# A Three-Helix Minibinder on an Invasion Associated Locus B Family Protein

The surface covered here is mostly a face of β-strands, greasy in its middle and dotted with charged side chains, with a helix of the target running along one side. It belongs to an invasion associated locus B family protein from Xanthobacter autotrophicus. The binder is a 66-residue minibinder made of three helices joined by loops. Every structure and every verdict below is computed, read from modelled complexes and the scores of their interfaces; nothing was measured.

Target sequence: MKFSASPWQKICQEIPERKKQVCVLTQVLGVENQAIAKVDIVEMQDEPKKRINISVPLGMRLQPGLRITLDKDPVNIPFVLCQPIQGGGATCIGDLEVDGSFIAKFRKANAVYLQMVNGTGRTLSLPISNADFGKAYDGPGMDAKVAMEQERKRMEEARAAAQQQEEQGKAALLKKGQELERAKAQGAQ

Starting binder sequence: SEPSSFSFYNKYFQYFIFISILIRLIRDYPDDDYEEIKKFAEKISENFPPEVREKVEFIVKELSKE

Folding the sequences together gives this model.
Amino acid sequence: MKFSASPWQKICQEIPERKKQVCVLTQVLGVENQAIAKVDIVEMQDEPKKRINISVPLGMRLQPGLRITLDKDPVNIPFVLCQPIQGGGATCIGDLEVDGSFIAKFRKANAVYLQMVNGTGRTLSLPISNADFGKAYDGPGMDAKVAMEQERKRMEEARAAAQQQEEQGKAALLKKGQELERAKAQGAQ
Amino acid sequence: SEPSSFSFYNKYFQYFIFISILIRLIRDYPDDDYEEIKKFAEKISENFPPEVREKVEFIVKELSKE
């Protein structure tokens, strides 16, 4: 089974009413090139309270909840909501208040796992990459509107590149067909 | 269990950062007025795709205290 983890990314949003930033440190976890979990650590500027928010697919057993294991130290994270809307991003969300001691353990851990219990009662363990955690956590983050615009441009460029690759493939196929027709005509001569 | 449920997340990743922000605001500031949180959520999601706005609305409603 092939696991993947995106780089940790910090994205921050101004909350005008509170005159503070809220920042989300996020990593996406995948299996066989499919994203299957999103891990968010959320903190408000100059407040010690932190929150961990984890999204996973429907179908997990709810009673066990989610678990993050920091080396040998488990942290149980209860599910708080499942959205059953089919095709509309149906997920279950785990949510827990954490503090600076959790961050300190996360930063120092050698092995971090997200664990969940599937519908058959088996535990799935997804490795969380924490090699870049401290650097991302300590960094300034990217403004949420800037991050959203960069992602919009990235998606636009990817769509254009895919369309160009498709058109190049069609052109190559047409050219090969024309070459075959020319070869037939020359052979008949 | 279905890969398509999380593919919605991949397609709309940039919007789901705001969902985590909203959950923080709902869960950690329980004295905040529900209508203010709802207005903030509507404001930040006004230009989101309709299916993402639906998810935002659902989460705000279900996680907010009565």
């Amino acid at each position: 089974m092939k696991f993947s983890a995106s780089p940790w990314q910090k994205i921050c949003q101004e909350i005008p009413e509170r005159k503070k930033q809220v920042c989300v440190l996020t990593q996406v976890l995948g299996v066989e090139n499919q994203a299957i979990a999103k891990v968010d650590i959320v903190e408000m500027q100059d407040e010690p309270k932190k929150r961990i928010n984890i999204s996973v697919p429907l179908g997990m057993r709810l009673q066990p909840g989610l678990r993050i294991t920091l080396d040998k130290d488990p942290v149980n994270i209860p599910f708080v909501l499942c959205q059953p809307i089919q095709g509309g991003g149906a997920t279950c969300i785990g949510d827990l208040e954490v503090d600076g001691s959790f961050i300190a353990k996360f930063r120092k851990a050698n092995a971090v796992y997200l664990q969940m219990v599937n519908g058959t009662g088996r535990t799935l363990s997804l490795p969380i990459s924490n090699a870049d955690f401290g650097k991302a956590y300590d960094g300034p983050g990217m403004d949420a509107k800037v991050a959203m615009e960069q992602e919009r441009k990235r998606m636009e460029e990817a769509r254009a590149a895919a369309q160009q690759q498709e058109e190049q493939g069609k052109a190559a196929l047409l050219k090969k067909g024309q070459e075959l027709e020319r070869a037939k005509a020359q052979g008949a001569q | 269990s279905e890969p398509s449920s999380f593919s919605f997340y991949n397609k709309y990743f940039q919007y789901f950062i705001f969902i985590s922000i909203l959950i923080r605001l709902i869960r950690d500031y329980p004295d905040d007025d529900y209508e203010e949180i709802k207005k903030f959520a509507e404001k930040i999601s006004e230009n989101f795709p309709p299916e993402v706005r639906e998810k935002v609305e659902f989460i705000v409603k279900e996680l907010s205290k009565e």

Helix 1 of the binder lies across the strands. Its F6 packs among the target's A35, I36, A37, S55, V56, P57 and T91, while its R24 and D28 meet the target's charged E47 and R51. Helix 3 rests near the target's L81, Q83 and P84, and helix 2 sits by I15 and E17. Each variant below is built on the working design, the best binder so far, which at first is the starting one.

1. Which direction does predicted binding move with F8N/F58S, one mutation in helix 1 and one in helix 3? Nowhere; it stays roughly flat, and the working design is kept. F8 packs on the target's G88 and G89, and N8 holds nothing steadily. F58 packs on L81, Q83 and P84, whereas S58 only grazes Q83. The pose shifts, bringing the binder's Y9 onto A35 and its Y12 and F16 onto I85. These new contacts may offset what the small polar side chains give up.

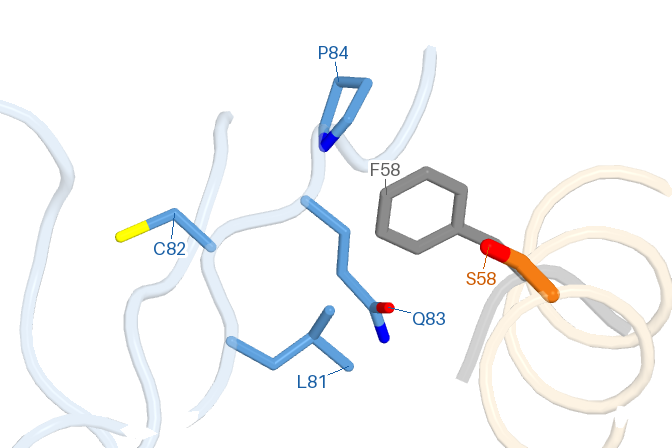
Close-up of F58S, with the old side chain in gray, the new one in orange and the target's L81, C82, Q83 and P84 in blue. In every panel, a dashed line is a polar contact in that particular model; the discussion ignores those that don't recur across predictions.

2. Is F6I/I23N, with both mutations in helix 1, expected to be affinity-enhancing or affinity-reducing? Expected to be strongly reducing, so neither mutation is kept. F6 starts in the greasy patch around the target's A35, I36 and P57, and I23 packs on I93. The variant's modelled pose is too uncertain for its new contacts to be read. A plausible reason is that asparagine is too polar for a place beside I93, though the loss of the ring at position 6 may matter as well.

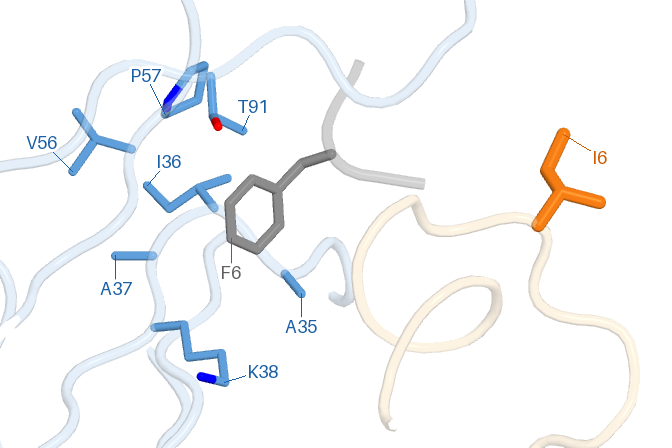
Close-up of F6I, laid onto the earlier design's pose, with the target's A35, I36, A37, K38, V56, P57 and T91.

3. Would the F16Y/F48L/F58Y/L63I variant, changed in helix 1, a loop and helix 3, be a stronger or a weaker candidate for binding the target? Weaker, it seems from the model, and the working design stands. Y16 actually gains, packing on the target's K38, S55 and T91 and hydrogen-bonding to the backbone of G89, where F16 only brushed K38. Elsewhere contact thins: L48 loses F48's hold on M148, and Y58 and I63 touch the L81 region only lightly. The missing aromatic contact at M148 may contribute, but four mutations arrive together and cannot be separated.

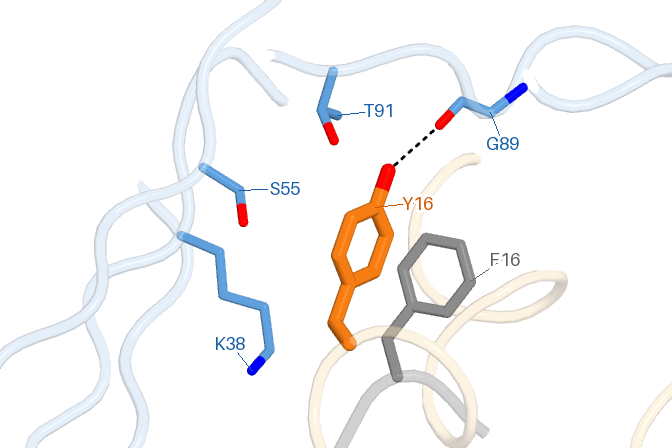
Close-up of F16Y, with the target's K38, S55, G89 and T91.

4. Is F16Y/F18M/F40L, with two mutations in helix 1 and one in helix 2, a neutral change as far as predicted binding goes? No, it's detrimental, and it is set aside. F18 packs on the target's Q13, A144 and M148, and M18 keeps no steady contact there. L40 trades F40's place on I15 for one on E17, a charged neighbor. Y16 merely skims K38 and D40. The likeliest cause is the loss of F18's broad, greasy ring beside the target's helix.

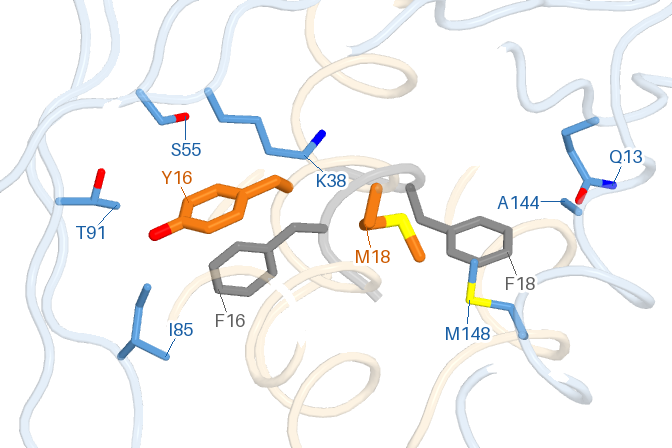
Close-up of F18M and F16Y, with the target's Q13, K38, S55, I85, T91, A144 and M148.

5. Describe the predicted binding consequence of the Y15F/F58I variant, which alters helix 1 and helix 3. Decline. The working design does not change. Y15 packs on the target's M148, but F15 turns up on I85 in a shifted pose. I58 barely reaches Q83, where F58 covered L81 and P84 too. F13 gains I11 and F16 gains K38, yet F6 gives up I36, A37 and S55. Since F58S shed similar contact without a drop, the loss at position 58 cannot by itself explain this result.

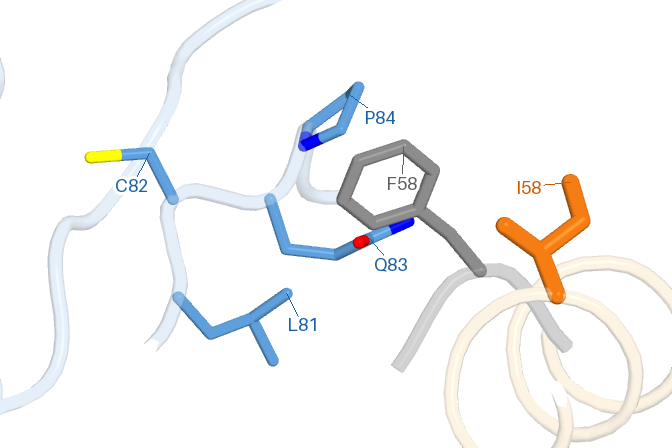
Close-up of F58I, with the target's L81, C82, Q83 and P84.

6. Give a verdict on S5G/F6M, a neighboring pair at the start of helix 1: tighter, looser, or same predicted binding? About the same, so the working design carries on without them. S5 only grazes the target's P57, G89 and A90, and G5 holds none of them. M6 keeps A35 but leaves the rest of F6's patch. As the pose shifts, F16 packs on K38, S55 and T91, part of which F6 had covered. That substitution of one ring for another may be why little is lost.

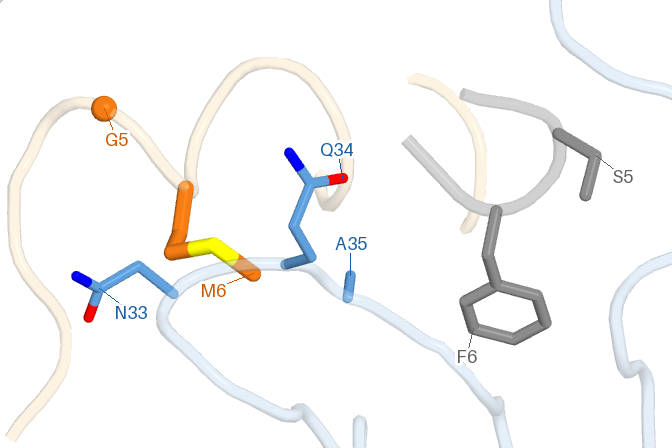
Close-up of F6M and S5G, with the old binder laid onto the new pose and the target's N33, Q34 and A35.

7. Which direction does predicted binding move with F8A/F13Y/I21M/Y29E, spread along helix 1 and into the loop after it? Downward, and by a lot; none of the four is adopted. In the working design F8 packs on the target's G88 and G89, F13 on T26, V28 and K38, and I21 on Q13, V22 and V24. Y29 packs on R18, M44 and E47 and hydrogen-bonds to E47. The variant's pose cannot be trusted, so its contacts stay unknown. One probable problem is E29, which would bring a second negative charge close to E47.

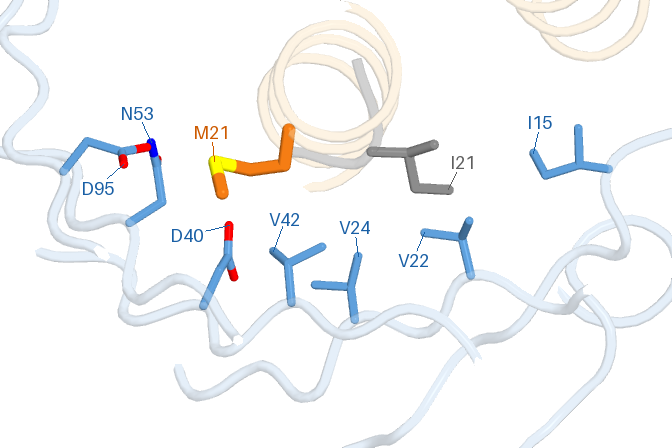
Close-up of I21M, with the target's I15, V22, V24, D40, V42, N53 and D95.

8. Is S5T/Y9N/R24Q/F40V, with three mutations in helix 1 and one in helix 2, expected to be affinity-enhancing or affinity-reducing? Expected to be reducing, and the working design is retained. Q24 still hydrogen-bonds to the backbone of the target's V42 and K49, but R24's salt bridge with E47 is gone. N9 drops Y9's packing on K38, and T5 has no steady contact. V40 stays on I15. An uncharged glutamine cannot form a salt bridge, which probably accounts for part of the fall.

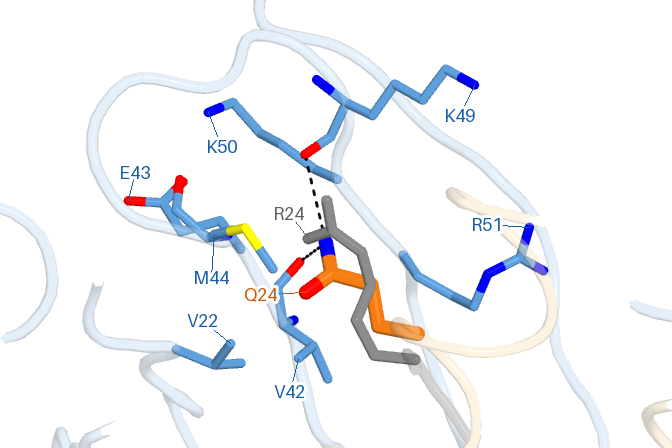
Close-up of R24Q, with the target's V22, V42, E43, M44, K49, K50 and R51.

9. Would the F6Y/Y29F/F58L variant, altered in helix 1, the following loop and helix 3, be a stronger or a weaker candidate for binding the target? Weaker, the prediction says, so nothing is carried over. Y6 hydrogen-bonds to the target's S4 and packs on V28 and A35, leaving most of F6's old patch. F29 stays on R18 and M44 but loses the hydrogen bond to E47. L58 scarcely meets Q83. Phenylalanine has no hydroxyl to offer E47, a likely part of the cost.

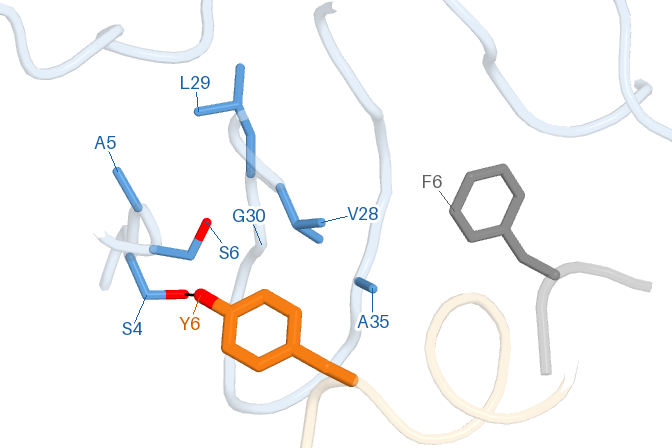
Close-up of F6Y, with the old binder laid onto the new pose and the target's S4, A5, S6, V28, L29, G30 and A35.

10. Is Y9F/K55F/I59L, with one mutation in helix 1 and two in helix 3, a neutral change as far as predicted binding goes? No, it's beneficial, and all three mutations enter the working design. Y9 sat on the target's K38, while F9 packs into A35, I36, A37, S55 and V56, taking over ground that F6 partly gives up. K55 gives up its hydrogen bonds to Q83, T91 and the backbone of G89, and F55 packs on L81, Q83, I85, T91 and I93 instead. L59 stays on L81, as I59 did. Greasy rings probably suit these greasy strands better than a hydroxyl or a charge.

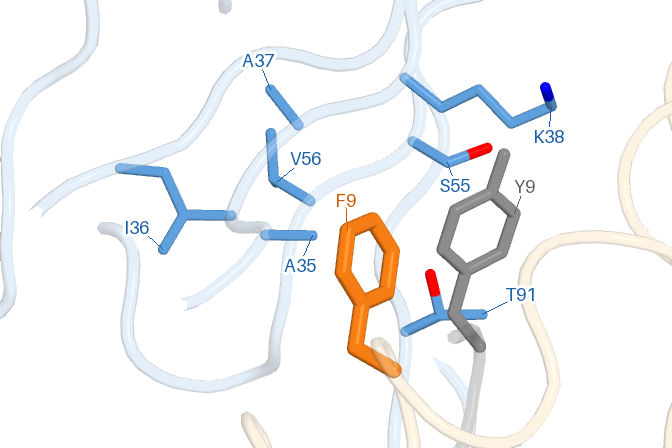
Close-up of Y9F, with the target's A35, I36, A37, K38, S55, V56 and T91.

11. Describe the predicted binding consequence of the Q14F/L25F/R27K/K43R variant, with three mutations in helix 1 and one in helix 2. Improvement. All four join the working design. F14 keeps Q14's place on the target's M148 and E151 and adds A147. F25 moves from I15 to E17 and R18. K27 still packs on R51 but loses R27's salt bridge with D95. R43, where K43 touched nothing steadily, packs on P16 and forms a salt bridge with E17. The added greasy contact at 14 and the paired charges at 43 are reasonable explanations, though no variant isolates either.

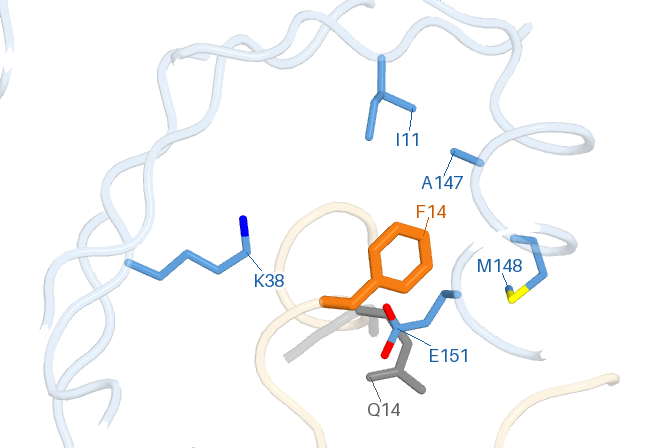
Close-up of Q14F, with the target's I11, K38, A147, M148 and E151.

12. Give a verdict on F14P/Y29F, one mutation within helix 1 and one in the loop after it: tighter, looser, or same predicted binding? Much looser, and the working design keeps F14 and Y29. P14 still packs on the target's M148 and E151 and even adds M155, so its own contacts do not show the trouble. F29 again lacks the hydrogen bond to E47, and S4 and S5 lose their contacts with G87 and G89. Proline fits poorly inside a helix, which may well disturb the whole of helix 1.

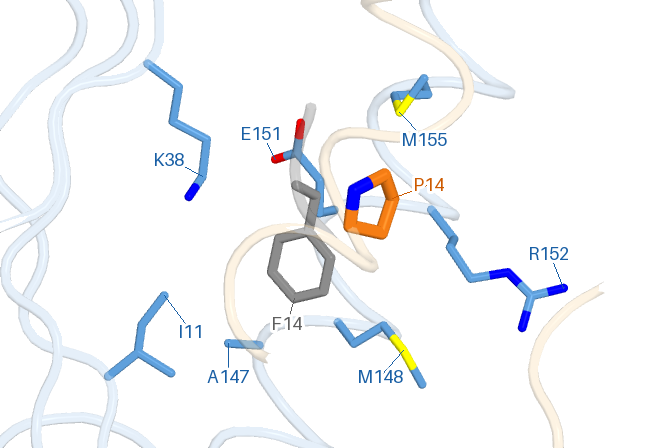
Close-up of F14P, with the target's I11, K38, A147, M148, E151, R152 and M155.

13. Which direction does predicted binding move with S5D/K11I/F14M/L63Y, three mutations in helix 1 and one in helix 3? Downward, so the working design is unchanged. M14 keeps the target's A147, M148 and E151 and adds I11. Y63 packs on V80 and L81 and hydrogen-bonds to D95. I11 of the binder only skims M155. Against these gains, D5 loses S5's packing on G89, S4 lets go of G87, and N10 drops its hydrogen bond to the backbone of A35. A charge at position 5 may unsettle this end of the helix, but the contacts leave the cause open.

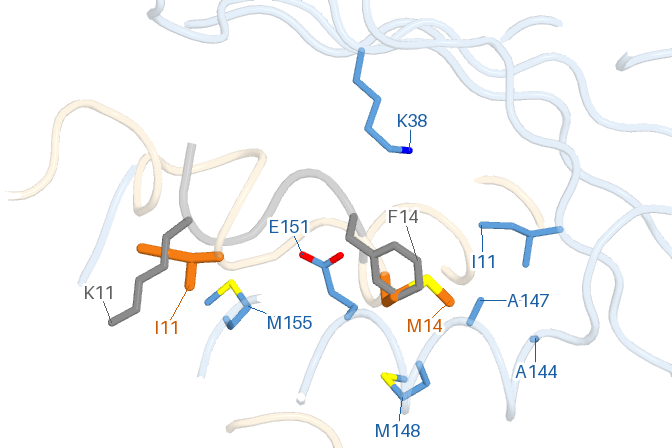
Close-up of F14M and K11I, with the target's I11, K38, A144, A147, M148, E151 and M155.

14. Is F9W/R24D, with both mutations in helix 1, expected to be affinity-enhancing or affinity-reducing? Expected to be severely reducing, and both are dropped. W9 stays on the target's A35, I36 and S55 but leaves A37, K38 and P57. D24 forms a salt bridge with R51, yet it loses R24's salt bridge with E47 and its hydrogen bonds to the backbone of V42 and K49. Reversing the charge close to E47 is a likely culprit, although the bulkier W9 could share the blame.

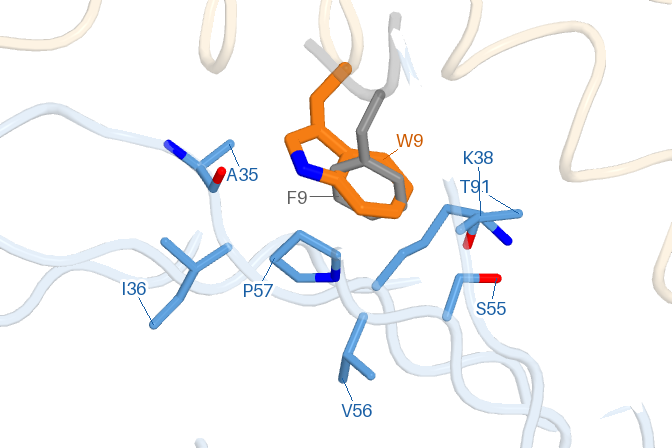
Close-up of F9W, with the target's A35, I36, K38, S55, V56, P57 and T91.

15. Would the F16Y/F58Y variant, altered in helix 1 and helix 3, be a stronger or a weaker candidate for binding the target? Weaker, by the model's reckoning, and both phenylalanines remain. Y16 holds the target's K38 and T91 but loses S55. Y58 keeps Q83 and gains L81. The pose shifts, and S4 and S5 come away from G87 and G89. The added hydroxyls may sit less comfortably on a largely greasy surface, but the local contacts alone do not settle it.

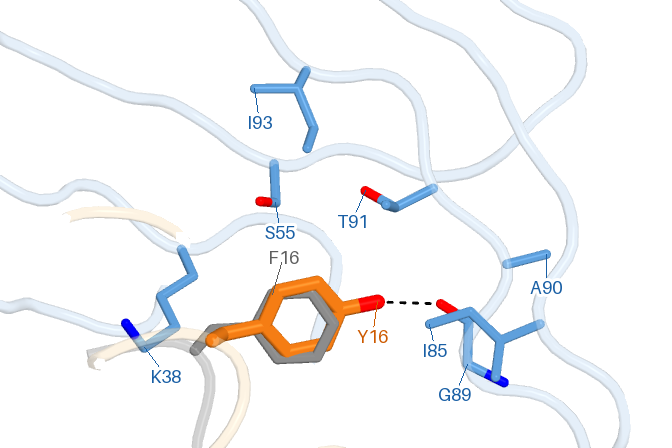
Close-up of F16Y, with the target's K38, S55, I85, G89, A90, T91 and I93.

16. Is S1I/F14V/F18I/D32E, changed at the leading end, twice in helix 1 and in the loop after it, a neutral change as far as predicted binding goes? No, it's detrimental, and the working design stays put. I1 picks up the target's I36, and E32 keeps D32's salt bridge with R18. V14 touches the same A147, M148 and E151 as F14, while I18 holds M148 but loses A144. Valine and isoleucine are smaller than phenylalanine and probably fill less space against the target's helix.

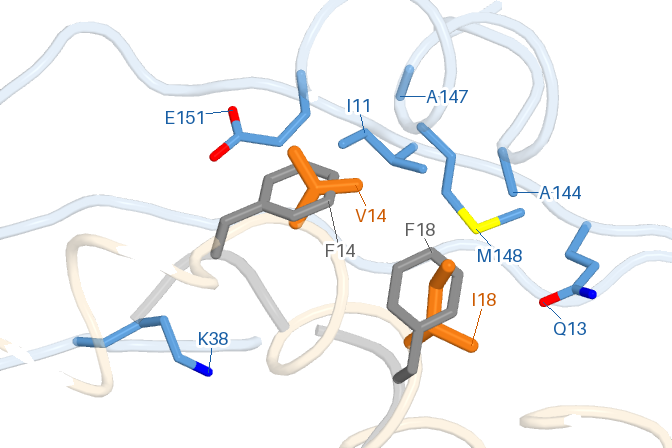
Close-up of F14V and F18I, with the target's I11, Q13, K38, A144, A147, M148 and E151.

17. Describe the predicted binding consequence of the F13H/K38R variant, one mutation in helix 1 and one in helix 2. Improvement. Both mutations are taken into the working design. H13 packs on the target's V28 just as F13 did, and the binder's position 38 has no steady contact before or after. Nearby, S5 swaps its packing on G89 for a hydrogen bond to the backbone of A90, and F58 adds P84. These small shifts do not really explain the gain.

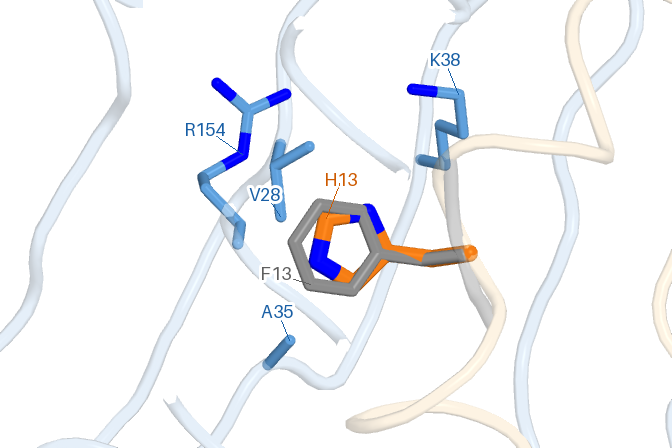
Close-up of F13H, with the target's V28, A35, K38 and R154.

18. Give a verdict on Y15F/I17T/I23N, all in helix 1: tighter, looser, or same predicted binding? Far looser, and the working design is left as it was. Y15 packs on the target's M148, E151 and M155, I17 on I11, V24, T26 and K38, and I23 on N53 and I93. The variant has no reliable pose to compare with these. Threonine and asparagine are more polar than isoleucine, and that probably hurts on the strands.

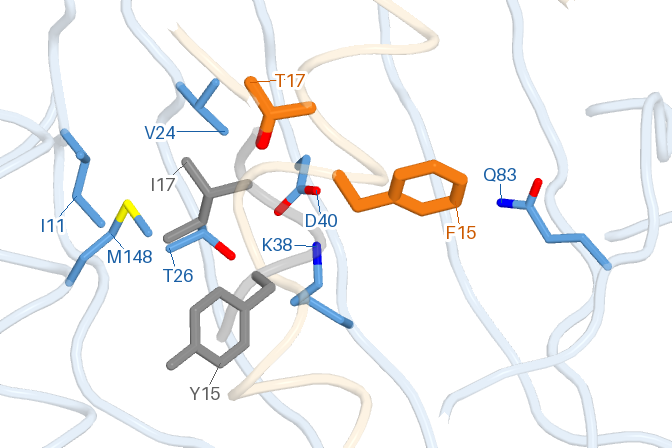
Close-up of I17T and Y15F, with the target's I11, V24, T26, K38, D40, Q83 and M148.

The best design overall is therefore the one reached with F13H/K38R, which also carries Y9F/K55F/I59L and Q14F/L25F/R27K/K43R. It is predicted to be far better than the starting binder, with a confidently modelled interface.

Final binder sequence: SEPSSFSFFNKYHFYFIFISILIRFIKDYPDDDYEEIRKFAERISENFPPEVREFVEFLVKELSKE

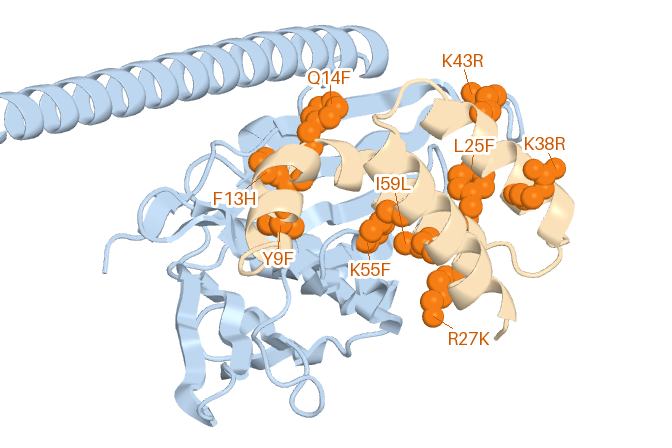
The whole final complex, with the target in pale blue, the binder in pale orange and the side chains that differ from the start shown as orange spheres.

What does this target want from a binder? The predictions favor a greasy, largely aromatic helix 1 across the strands. Phenylalanine at 9 covers the target's A35 to A37 and S55, and phenylalanine at 14 and 18 lies against A144, A147 and M148; every replacement tried for F14 or F18 came in a variant that fell. F16 is best left alone, since tyrosine there accompanied a decline each time. Isoleucine at 17 and 23 suits the strands, and both variants with asparagine at 23 fell heavily. Position 6 is less clear: methionine was tolerated, while isoleucine and tyrosine came in variants that fell. In helix 3, phenylalanine at 55 looks useful beside I85 and I93, whereas position 58 gave mixed results.

Around this greasy core, charges should be matched. The predictions favor arginine at 24, facing the target's E47, and arginine at 43, facing E17. Y29 is worth keeping for its hydrogen bond to E47. What to avoid is proline within helix 1, a negative charge near E47, and polar side chains set against the greasy strands. Histidine at 13 is an exception that the contacts do not explain. Because most mutations were tried in company, these are leanings to test rather than settled rules.